Substitutions in a minibinder against a YceI-like domain protein

The target was a YceI-like domain protein from Prevotella sp. DNF00663.

Target sequence: MVSNIATAQQTIWNNDPAHSQLGFEVKHTNVSRVRGKFDSFHIVAKTSKADYSDAQISLTAQVKSINTGVEMRDNHLRTADFFDVEKFPTLTFKSTRLKKVKKIRGRLTGNLTMHGVTRPVTLDVQFFGIITSPMTKKQVAGFRITGSVNRSDFGIAPQYLPDFIGNTIYITADVEFSPQD

Starting minibinder: VTAREVANVAREAKKQSPANFEFVAFIFKVFFGDEPGEDDEPPTAEELAAQAEFRQLEREYLAQ

The two are predicted to dock like this:
């Protein structure tokens, strides 16, 4: 008798790319901030248990889609001086825990892999509300996720002092989620 | 957003499909569930009523 690993039936939820943004912000020369985003990413949430205790939220972003609004800067960010997209084409997040802080606020902990380095991060989740779309009849829930990481923890641009390019990278993601058909 | 509003959406979703209900139910449990949060505030009477309504919806769902 062969022992098989059965695939559990999963409930899958996806972000809406037209109403989702993955943004960041970093200080430049301590006198201004550069804001950017990743234009290409997706977020999937999966669970197979009725109590949702095994829920996992995963994000994958294409690092080449980085967009700070200045093409020459974006090209430089793609090189080995920064992200080195030829070696490390994606950045990923995989959740390990989502916990209630209070009503409409949660704490999302997980592993961020970026520039070939994996580090645990803790993010704040704000729930804005949920509606039933009159067009699709599917529920749409809106969230804002915020937090920060230190680029030094990922070996990104170590040649730049923090006074020139800030070490703290501030993250803001805005997401609409819906159940998958 | 309030617990009542999310419970109302859960009731609507339950009429539509299992997948829709489970999505709204997960959100209710994470953000308005019975377990206290780290910076917990006592629930209001309206929130207690919404929690009771949600528990009833979930019992009906599991009985199907």
């Amino acid at each position: 008798m062969v022992s098989n690993i059965a695939t559990a039936q999963q409930t899958i939820w996806n972000n809406d790319p037209a109403h989702s943004q993955l943004g960041f912000e970093v200080k430049h020369t301590n006198v201004s901030r550069v804001r950017g985003k990743f234009d290409s990413f997706h977020i999937v949430a999966k669970t197979s248990k009725a109590d949702y205790s095994d829920a996992q939220i995963s994000l994958t972003a294409q690092v080449k889609s980085i967009n700070t609004g200045v093409e020459m800067r974006d090209n430089h960010l793609r090189t080995a001086d920064f992200f080195d997209v030829e070696k490390f084409p994606t950045l990923t997040f995989k959740s390990t825990r989502l916990k209630k802080v209070k009503k409409i606020r949660g704490r999302l902990t997980g592993n961020l892999t970026m520039h070939g380095v994996t580090r645990p991060v803790t993010l704040d989740v704000q729930f804005f509300g949920i509606i039933t779309s009159p067009m699709t009849k599917k529920q749409v829930a809106g969230f804002r996720i915020t937090g920060s990481v230190n680029r030094s923890d990922f070996g990104i641009a170590p040649q730049y002092l923090p006074d020139f390019i800030g070490n703290t990278i501030y993250i803001t993601a805005d997401v609409e989620f819906s159940p998958q058909d | 957003v309030t617990a009542r509003e999310v419970a109302n959406v859960a009731r609507e979703a339950k009429k539509q499909s299992p997948a829709n209900f489970e999505f709204v139910a997960f959100i209710f449990k994470v953000f308005f569930g019975d377990e206290p949060g780290e910076d917990d505030e006592p629930p209001t009477a309206e929130e207690l009523a919404a929690q009771a309504e949600f528990r009833q919806l979930e019992r009906e769902y599991l009985a199907q």

Every structure and outcome here was computed rather than measured, so the effects are plausible but untested predictions.

1. The first variant combined Val9Met and Glu38Tyr. The binder's Val9 had rested against the target's Ile130, while Glu38 had formed salt bridges with the target's Lys99 and Arg107. Predicted affinity fell, and the starting design remained the baseline. Met9 additionally reached target Ile131, and Tyr38 kept a backbone hydrogen bond to target Val101, but the salt bridges vanished. Removing a negative charge from this basic patch may have been the cost.

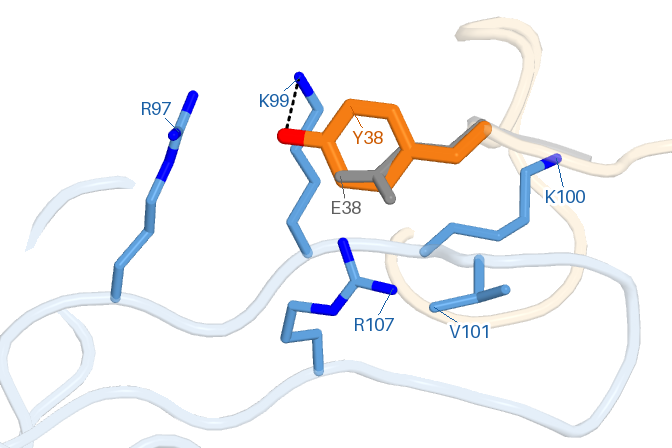
Glu38Tyr near target Lys99, Val101 and Arg107, with the old side chain gray, the new one orange and target residues blue. Throughout, dashed lines are the polar contacts of just the one model drawn; the discussion ignores those that don't recur across predictions.

2. Next came Glu47Asp and Glu58Tyr. Glu47 had paired with the target's Lys103, and Glu58 had had no lasting partner on the target. The calculation favored this variant, and both substitutions entered the baseline. The shorter Asp47 preserved the salt bridge, while Tyr58 hydrogen-bonded to the backbone of target Ala50. That added bond could explain the gain, although neither substitution was tried alone.

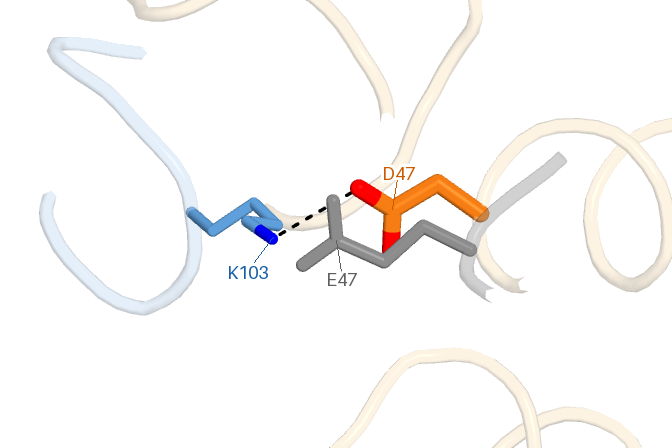
Glu47Asp beside target Lys103.

3. Val1Gly was paired with Gly33Trp. Val1 had lain across the target's Phe127, Phe128 and Gly129, and the backbone of Gly33 had hydrogen-bonded to target Lys100. The variant was predicted to bind far worse. Gly1 offered only a backbone bond to target Phe128, and Trp33 kept the existing bond without adding contacts. Lost nonpolar packing, or strain in a loop deprived of its flexible glycine, may have been responsible.

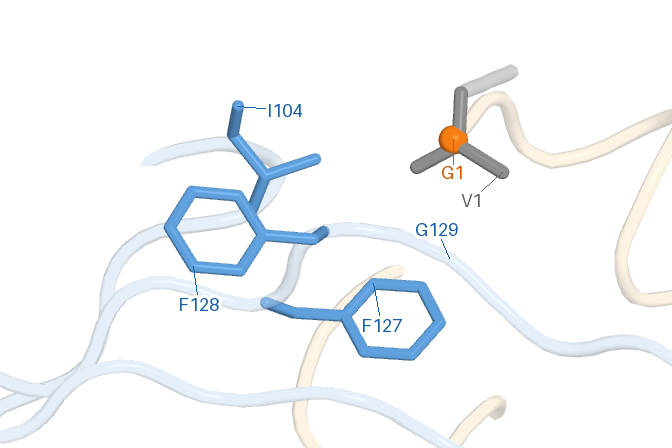
Val1Gly with target Phe127, Phe128 and Gly129.

4. This variant carried Val30Gly and Glu38Gln. Val30 had touched the target's Leu98, while Glu38 had bonded to the backbone of target Lys100 and Val101 and formed a salt bridge with Arg107. Predicted affinity fell sharply. Gly30 merely grazed the target, and neutral Gln38 retained just the Val101 bond. The pair gave up both hydrophobic contact and charge pairing, and glycine probably also weakened the binder's second helix.

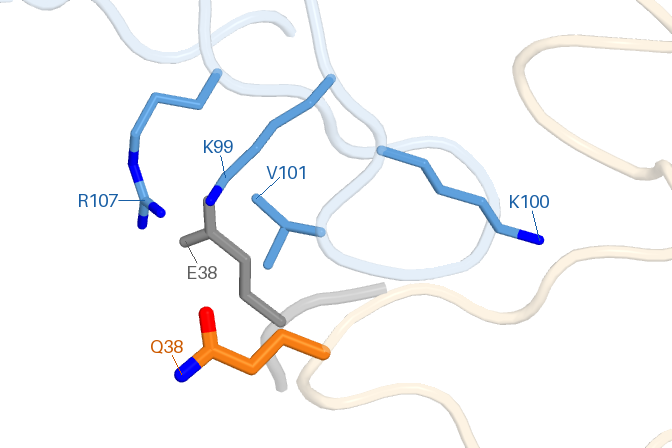
Glu38Gln near target Lys100, Val101 and Arg107.

5. Ala19Ile came with Phe31Tyr. Ala19 had only brushed the target's Pro179, whereas Phe31 had nestled among target Ile104, Arg105, Val125, Phe127 and Phe143. The result was a poorer predicted binder. Ile19 met target Asp181, and Tyr31 kept its neighbors except Val125. Both pairings looked mismatched, with a nonpolar side chain beside an acid and a hydroxyl in a largely hydrophobic pocket.

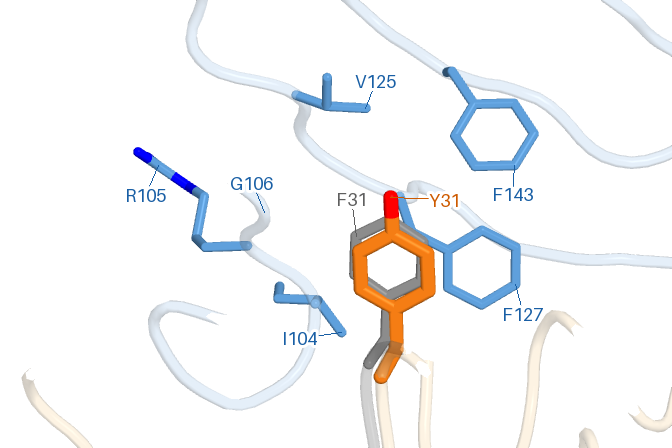
Phe31Tyr among target Ile104, Arg105, Val125, Phe127 and Phe143.

6. The substitutions here were Gln16Trp and Gly37Phe. Gln16 had hydrogen-bonded to the target's Gln139, and Gly37 had sat at the margin of target Lys100 and Val101. The calculation strongly disfavored them. Trp16 leaned on target Lys137 without the hydrogen bond, and Phe37 lay against target Lys100, Lys102 and Lys103. The binder's Glu38 and Asp40 lost their bonds to Lys100, suggesting that the ring disturbed the loop's polar pairing.

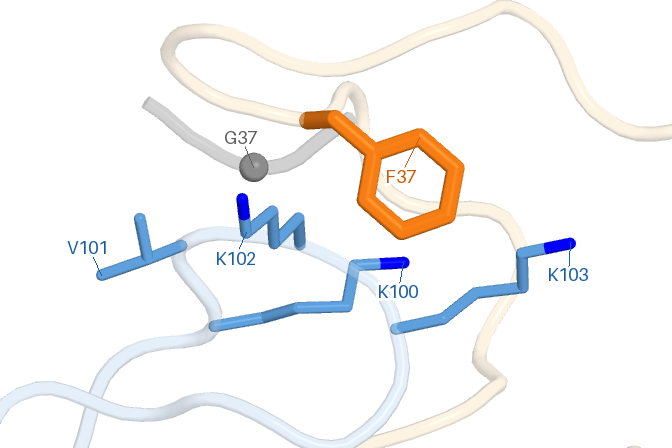
Gly37Phe beside target Lys100, Val101, Lys102 and Lys103.

7. Ile27Arg and Glu38Arg followed. Ile27 had sat against the target's Phe127 and Phe143, and Glu38 had paired with target Arg107. Together they were predicted to destabilize the complex severely. The model could not place the binder reliably, so no new contacts could be read. A charge in a hydrophobic site and a positive residue facing a basic patch were both plausible causes.

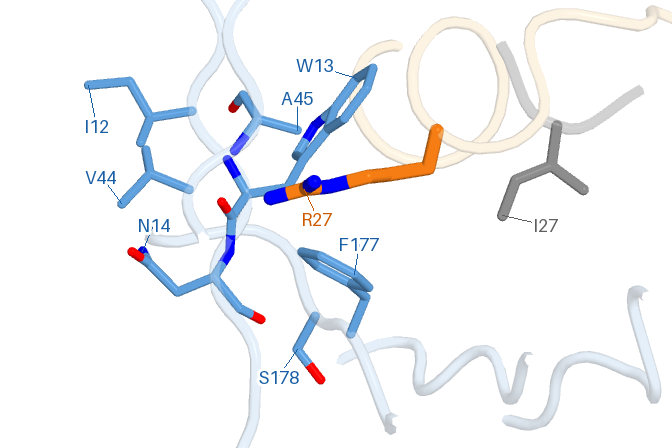
Ile27Arg overlaid on the earlier design's pose, with target Trp13, Val44, Ala45 and Phe177.

8. Val6Trp was combined with Phe26Leu. Val6 had contacted the target's Phe127 and Ile130, while Phe26 had spanned target Trp13, Tyr52, Ala55 and Leu98. This was a much poorer predicted binder. Leu26 no longer reached Ala55 or Leu98, probably leaving the site underfilled. Trp6 found no new partners, and its bulk may have displaced the binder's Val1, which lost touch with target Phe127 and Phe128.

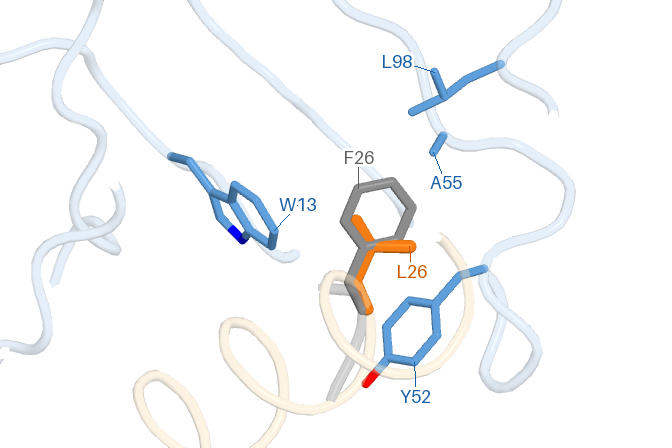
Phe26Leu among target Trp13, Tyr52, Ala55 and Leu98.

9. Ile27Gln and Val30Thr put polar side chains on the second helix. The original residues had touched the target's Phe127 and Phe143, and its Leu98, respectively. Predicted affinity dropped. Thr30 still met Leu98, but Gln27 kept only Phe127. Neither gained a hydrogen bond to the target, so burying their polar groups likely went uncompensated.

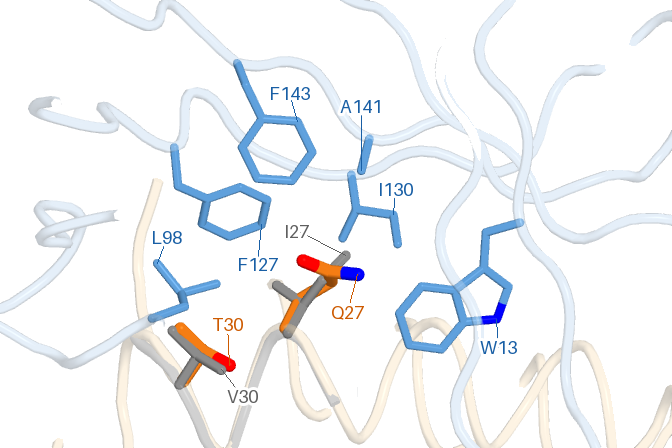
Ile27Gln and Val30Thr near target Leu98, Phe127 and Phe143.

10. Gln16Leu accompanied Asp40Gln. Gln16 had bonded to the target's Gln139, while Asp40 had formed a salt bridge with target Lys100, bonded to the backbone of Val101 and touched Lys102. The variant was predicted to bind worse. Leu16 only skimmed the surface, and Gln40 made no stable contact. Losing polar bonds at both sites, with little in return, probably accounted for the decline.

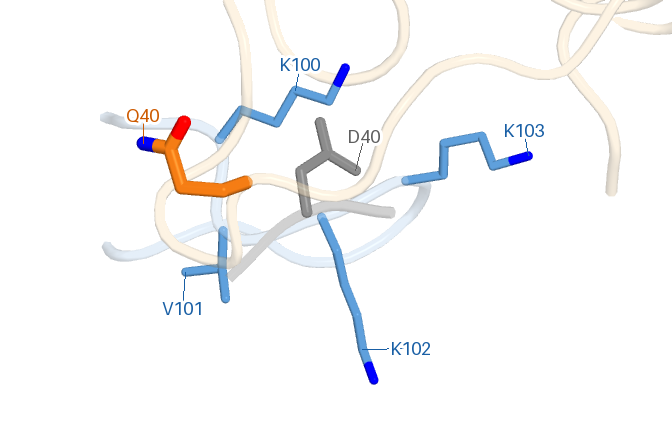
Asp40Gln beside target Lys100, Val101 and Lys102.

11. Then came Val1Ile and Glu22Ser. Val1 had covered the target's Phe127 through Gly129, and Glu22 had touched target Thr11 and hydrogen-bonded to Tyr52. Predicted affinity was essentially unchanged, and the baseline stood. Ile1 still contacted Phe127 and Gly129, and Ser22 also bonded to Tyr52. Each replacement seemed to preserve enough of its predecessor's role.

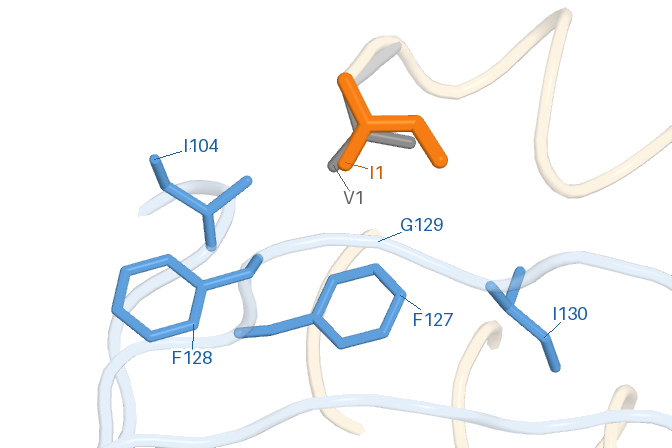
Val1Ile with target Phe127, Phe128 and Gly129.

12. Phe26Leu returned, now with Ala63Ser. Phe26 had contacted the target's Trp13, Tyr52, Ala55 and Leu98, whereas Ala63 had made no steady contact. The calculation disfavored the pair. Leu26 again lost Ala55 and Leu98, and Ser63 stayed clear of the target, making the missing ring the likelier cause. The steeper predicted fall in variant 8 suggested that Val6Trp had carried a cost of its own.

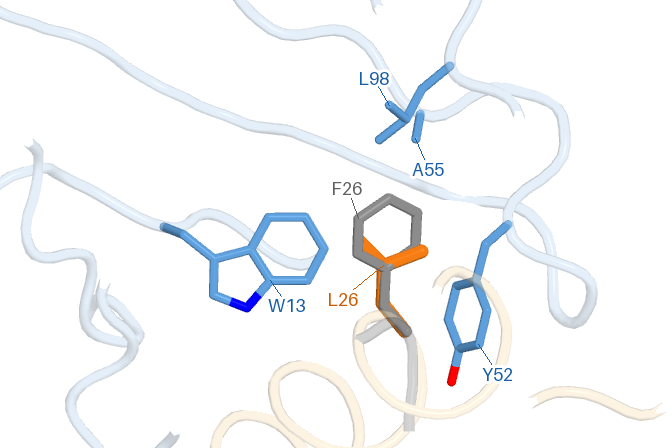
Phe26Leu with target Trp13, Tyr52, Ala55 and Leu98.

13. Ala19Thr was joined by Ile27Phe. Ala19 had been at the fringe of the target's Pro179, and Ile27 had rested on target Phe127 and Phe143. Predicted affinity rose, and both were carried forward. Thr19 remained peripheral, while Phe27 kept the old contacts and extended to target Trp13 and Ile130. Fuller occupation of this aromatic-lined site was a likely explanation, though a contribution from Thr19 could not be excluded.

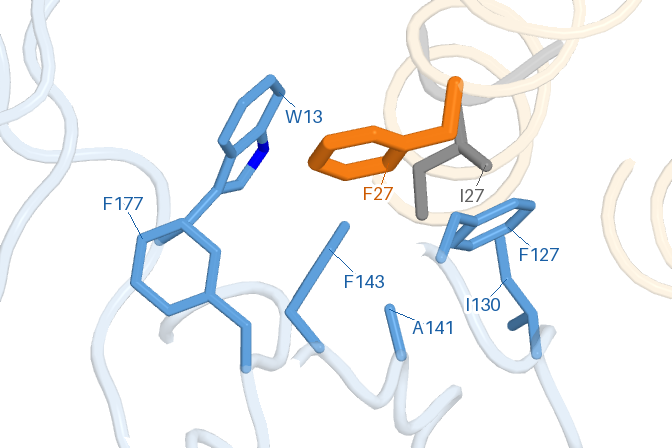
Ile27Phe among target Trp13, Phe127, Ile130 and Phe143.

14. Phe23Leu and Asp39Met were made together. Phe23 had been surrounded by the target's Trp13, Ile130, Gln139, Ala141, Phe177, Ser178 and Pro179, and Asp39 had shared a backbone bond with target Val101. The variant was predicted to bind much worse. Met39 kept that bond, but Leu23 retained only Trp13 and shifted toward target Thr11 and Thr47. Leucine was probably too small to replace such an extensively buried ring.

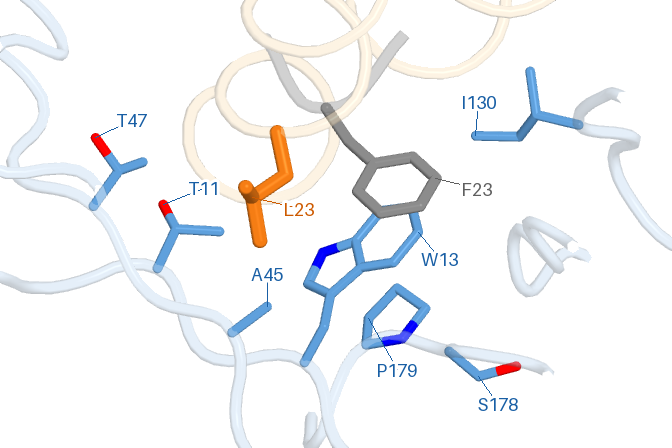
Phe23Leu near target Thr11, Trp13, Thr47, Ile130 and Pro179.

15. Phe26Thr came with Phe32Gln. In this baseline, Phe26 had touched the target's Trp13 and Ala55, and Phe32 had lain against target Lys103, Ile104 and Phe127. Predicted affinity fell steeply. No dependable bound arrangement emerged, leaving the new contacts unknown. Exchanging both rings for smaller polar groups presumably stripped too much hydrophobic surface from the helix.

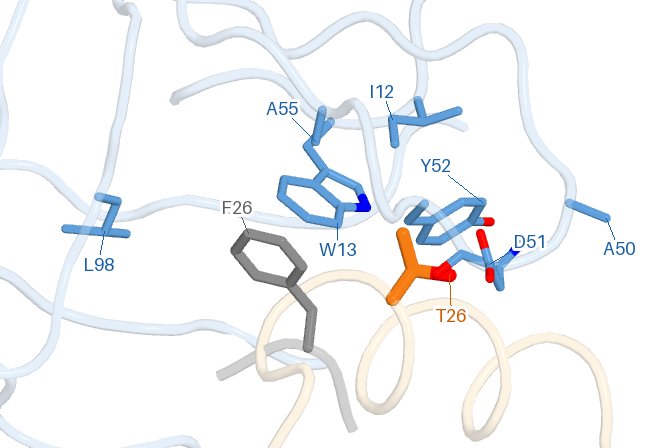
Phe26Thr overlaid on the earlier design's pose, with target Trp13, Tyr52, Ala55 and Leu98.

16. Phe27Ile restored the original residue, alongside Val30Phe. Phe27 had contacted the target's Trp13, Phe127, Ile130 and Phe143, while Val30 had touched target Leu98. The combination was predicted to stabilize the complex and became the baseline. Ile27 kept Trp13 and Phe127, and Phe30 spread across target Tyr52, Leu98, Lys99 and Lys100. A ring appeared more useful one helical turn along, although rings at both positions were never tried together.

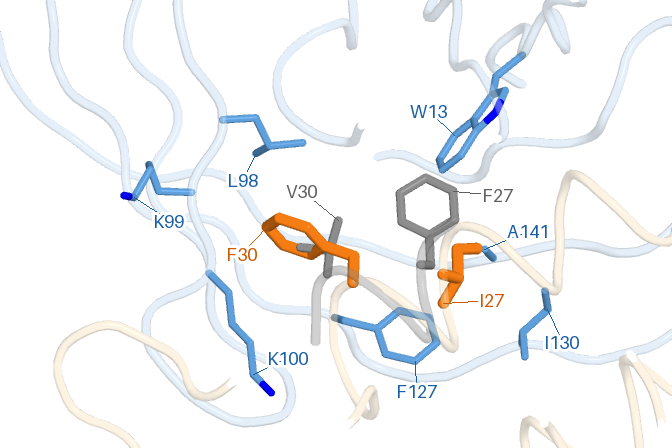
Phe27Ile and Val30Phe with target Trp13, Leu98, Lys99, Lys100 and Phe127.

17. Ala13Tyr was paired with Asp39Phe. Ala13 had fitted against the target's Gln139, and Asp39 had made a backbone bond with target Val101 and a salt bridge with Lys102. This variant was heavily disfavored by the calculation. Neither ring held a lasting contact, and the binder's Gln16 lost its hydrogen bonds to target Lys137 and Gln139. The added bulk may have shifted the binder while the loop lost an anchoring charge.

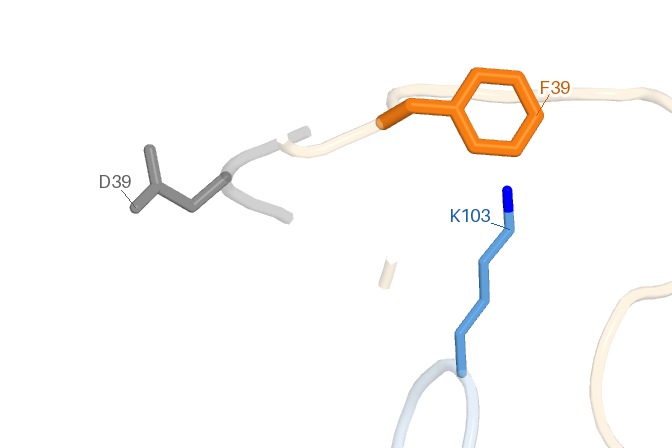
Asp39Phe near target Lys103, with the old binder overlaid on the new pose.

The best design was variant 16, which differed from the start by Ala19Thr, Val30Phe, Glu47Asp and Glu58Tyr. It was predicted to bind far better than the starting design, with a confidently modelled interface.

Final minibinder: VTAREVANVAREAKKQSPTNFEFVAFIFKFFFGDEPGEDDEPPTAEDLAAQAEFRQLYREYLAQ

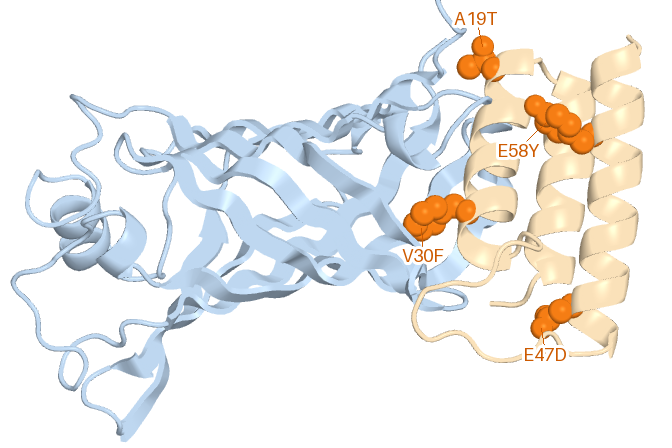
The final complex, with the target pale blue, the binder pale orange and side chains differing from the start as orange spheres.

Because substitutions came in pairs, the lessons for single positions were inferences. Above all, the predictions favored a bulky hydrophobic face on the binder's second helix. That meant phenylalanine at 23, 26, 30, 31 and 32, with isoleucine or phenylalanine at 27, against the target surface formed by Trp13, Tyr52, Leu98, Ile104, Phe127, Ile130, Phe143 and Phe177. Variants that shrank these residues or made them polar were disfavored, apart from the return to Ile27 that accompanied Phe30.

The predictions also favored acids at binder positions 38, 39, 40 and 47, facing the target's Arg107, Lys102, Lys100 and Lys103, with the loop's backbone bonded to target Val101. Toward the binder's N-terminus, they favored valine or isoleucine at 1, compact residues at 6 and 13, and a hydrogen-bonding glutamine at 16. The changes to avoid, by these calculations, were removing the loop's negative charges, replacing its glycines at 33 and 37 with large rings, and placing polar or charged groups in the hydrophobic face.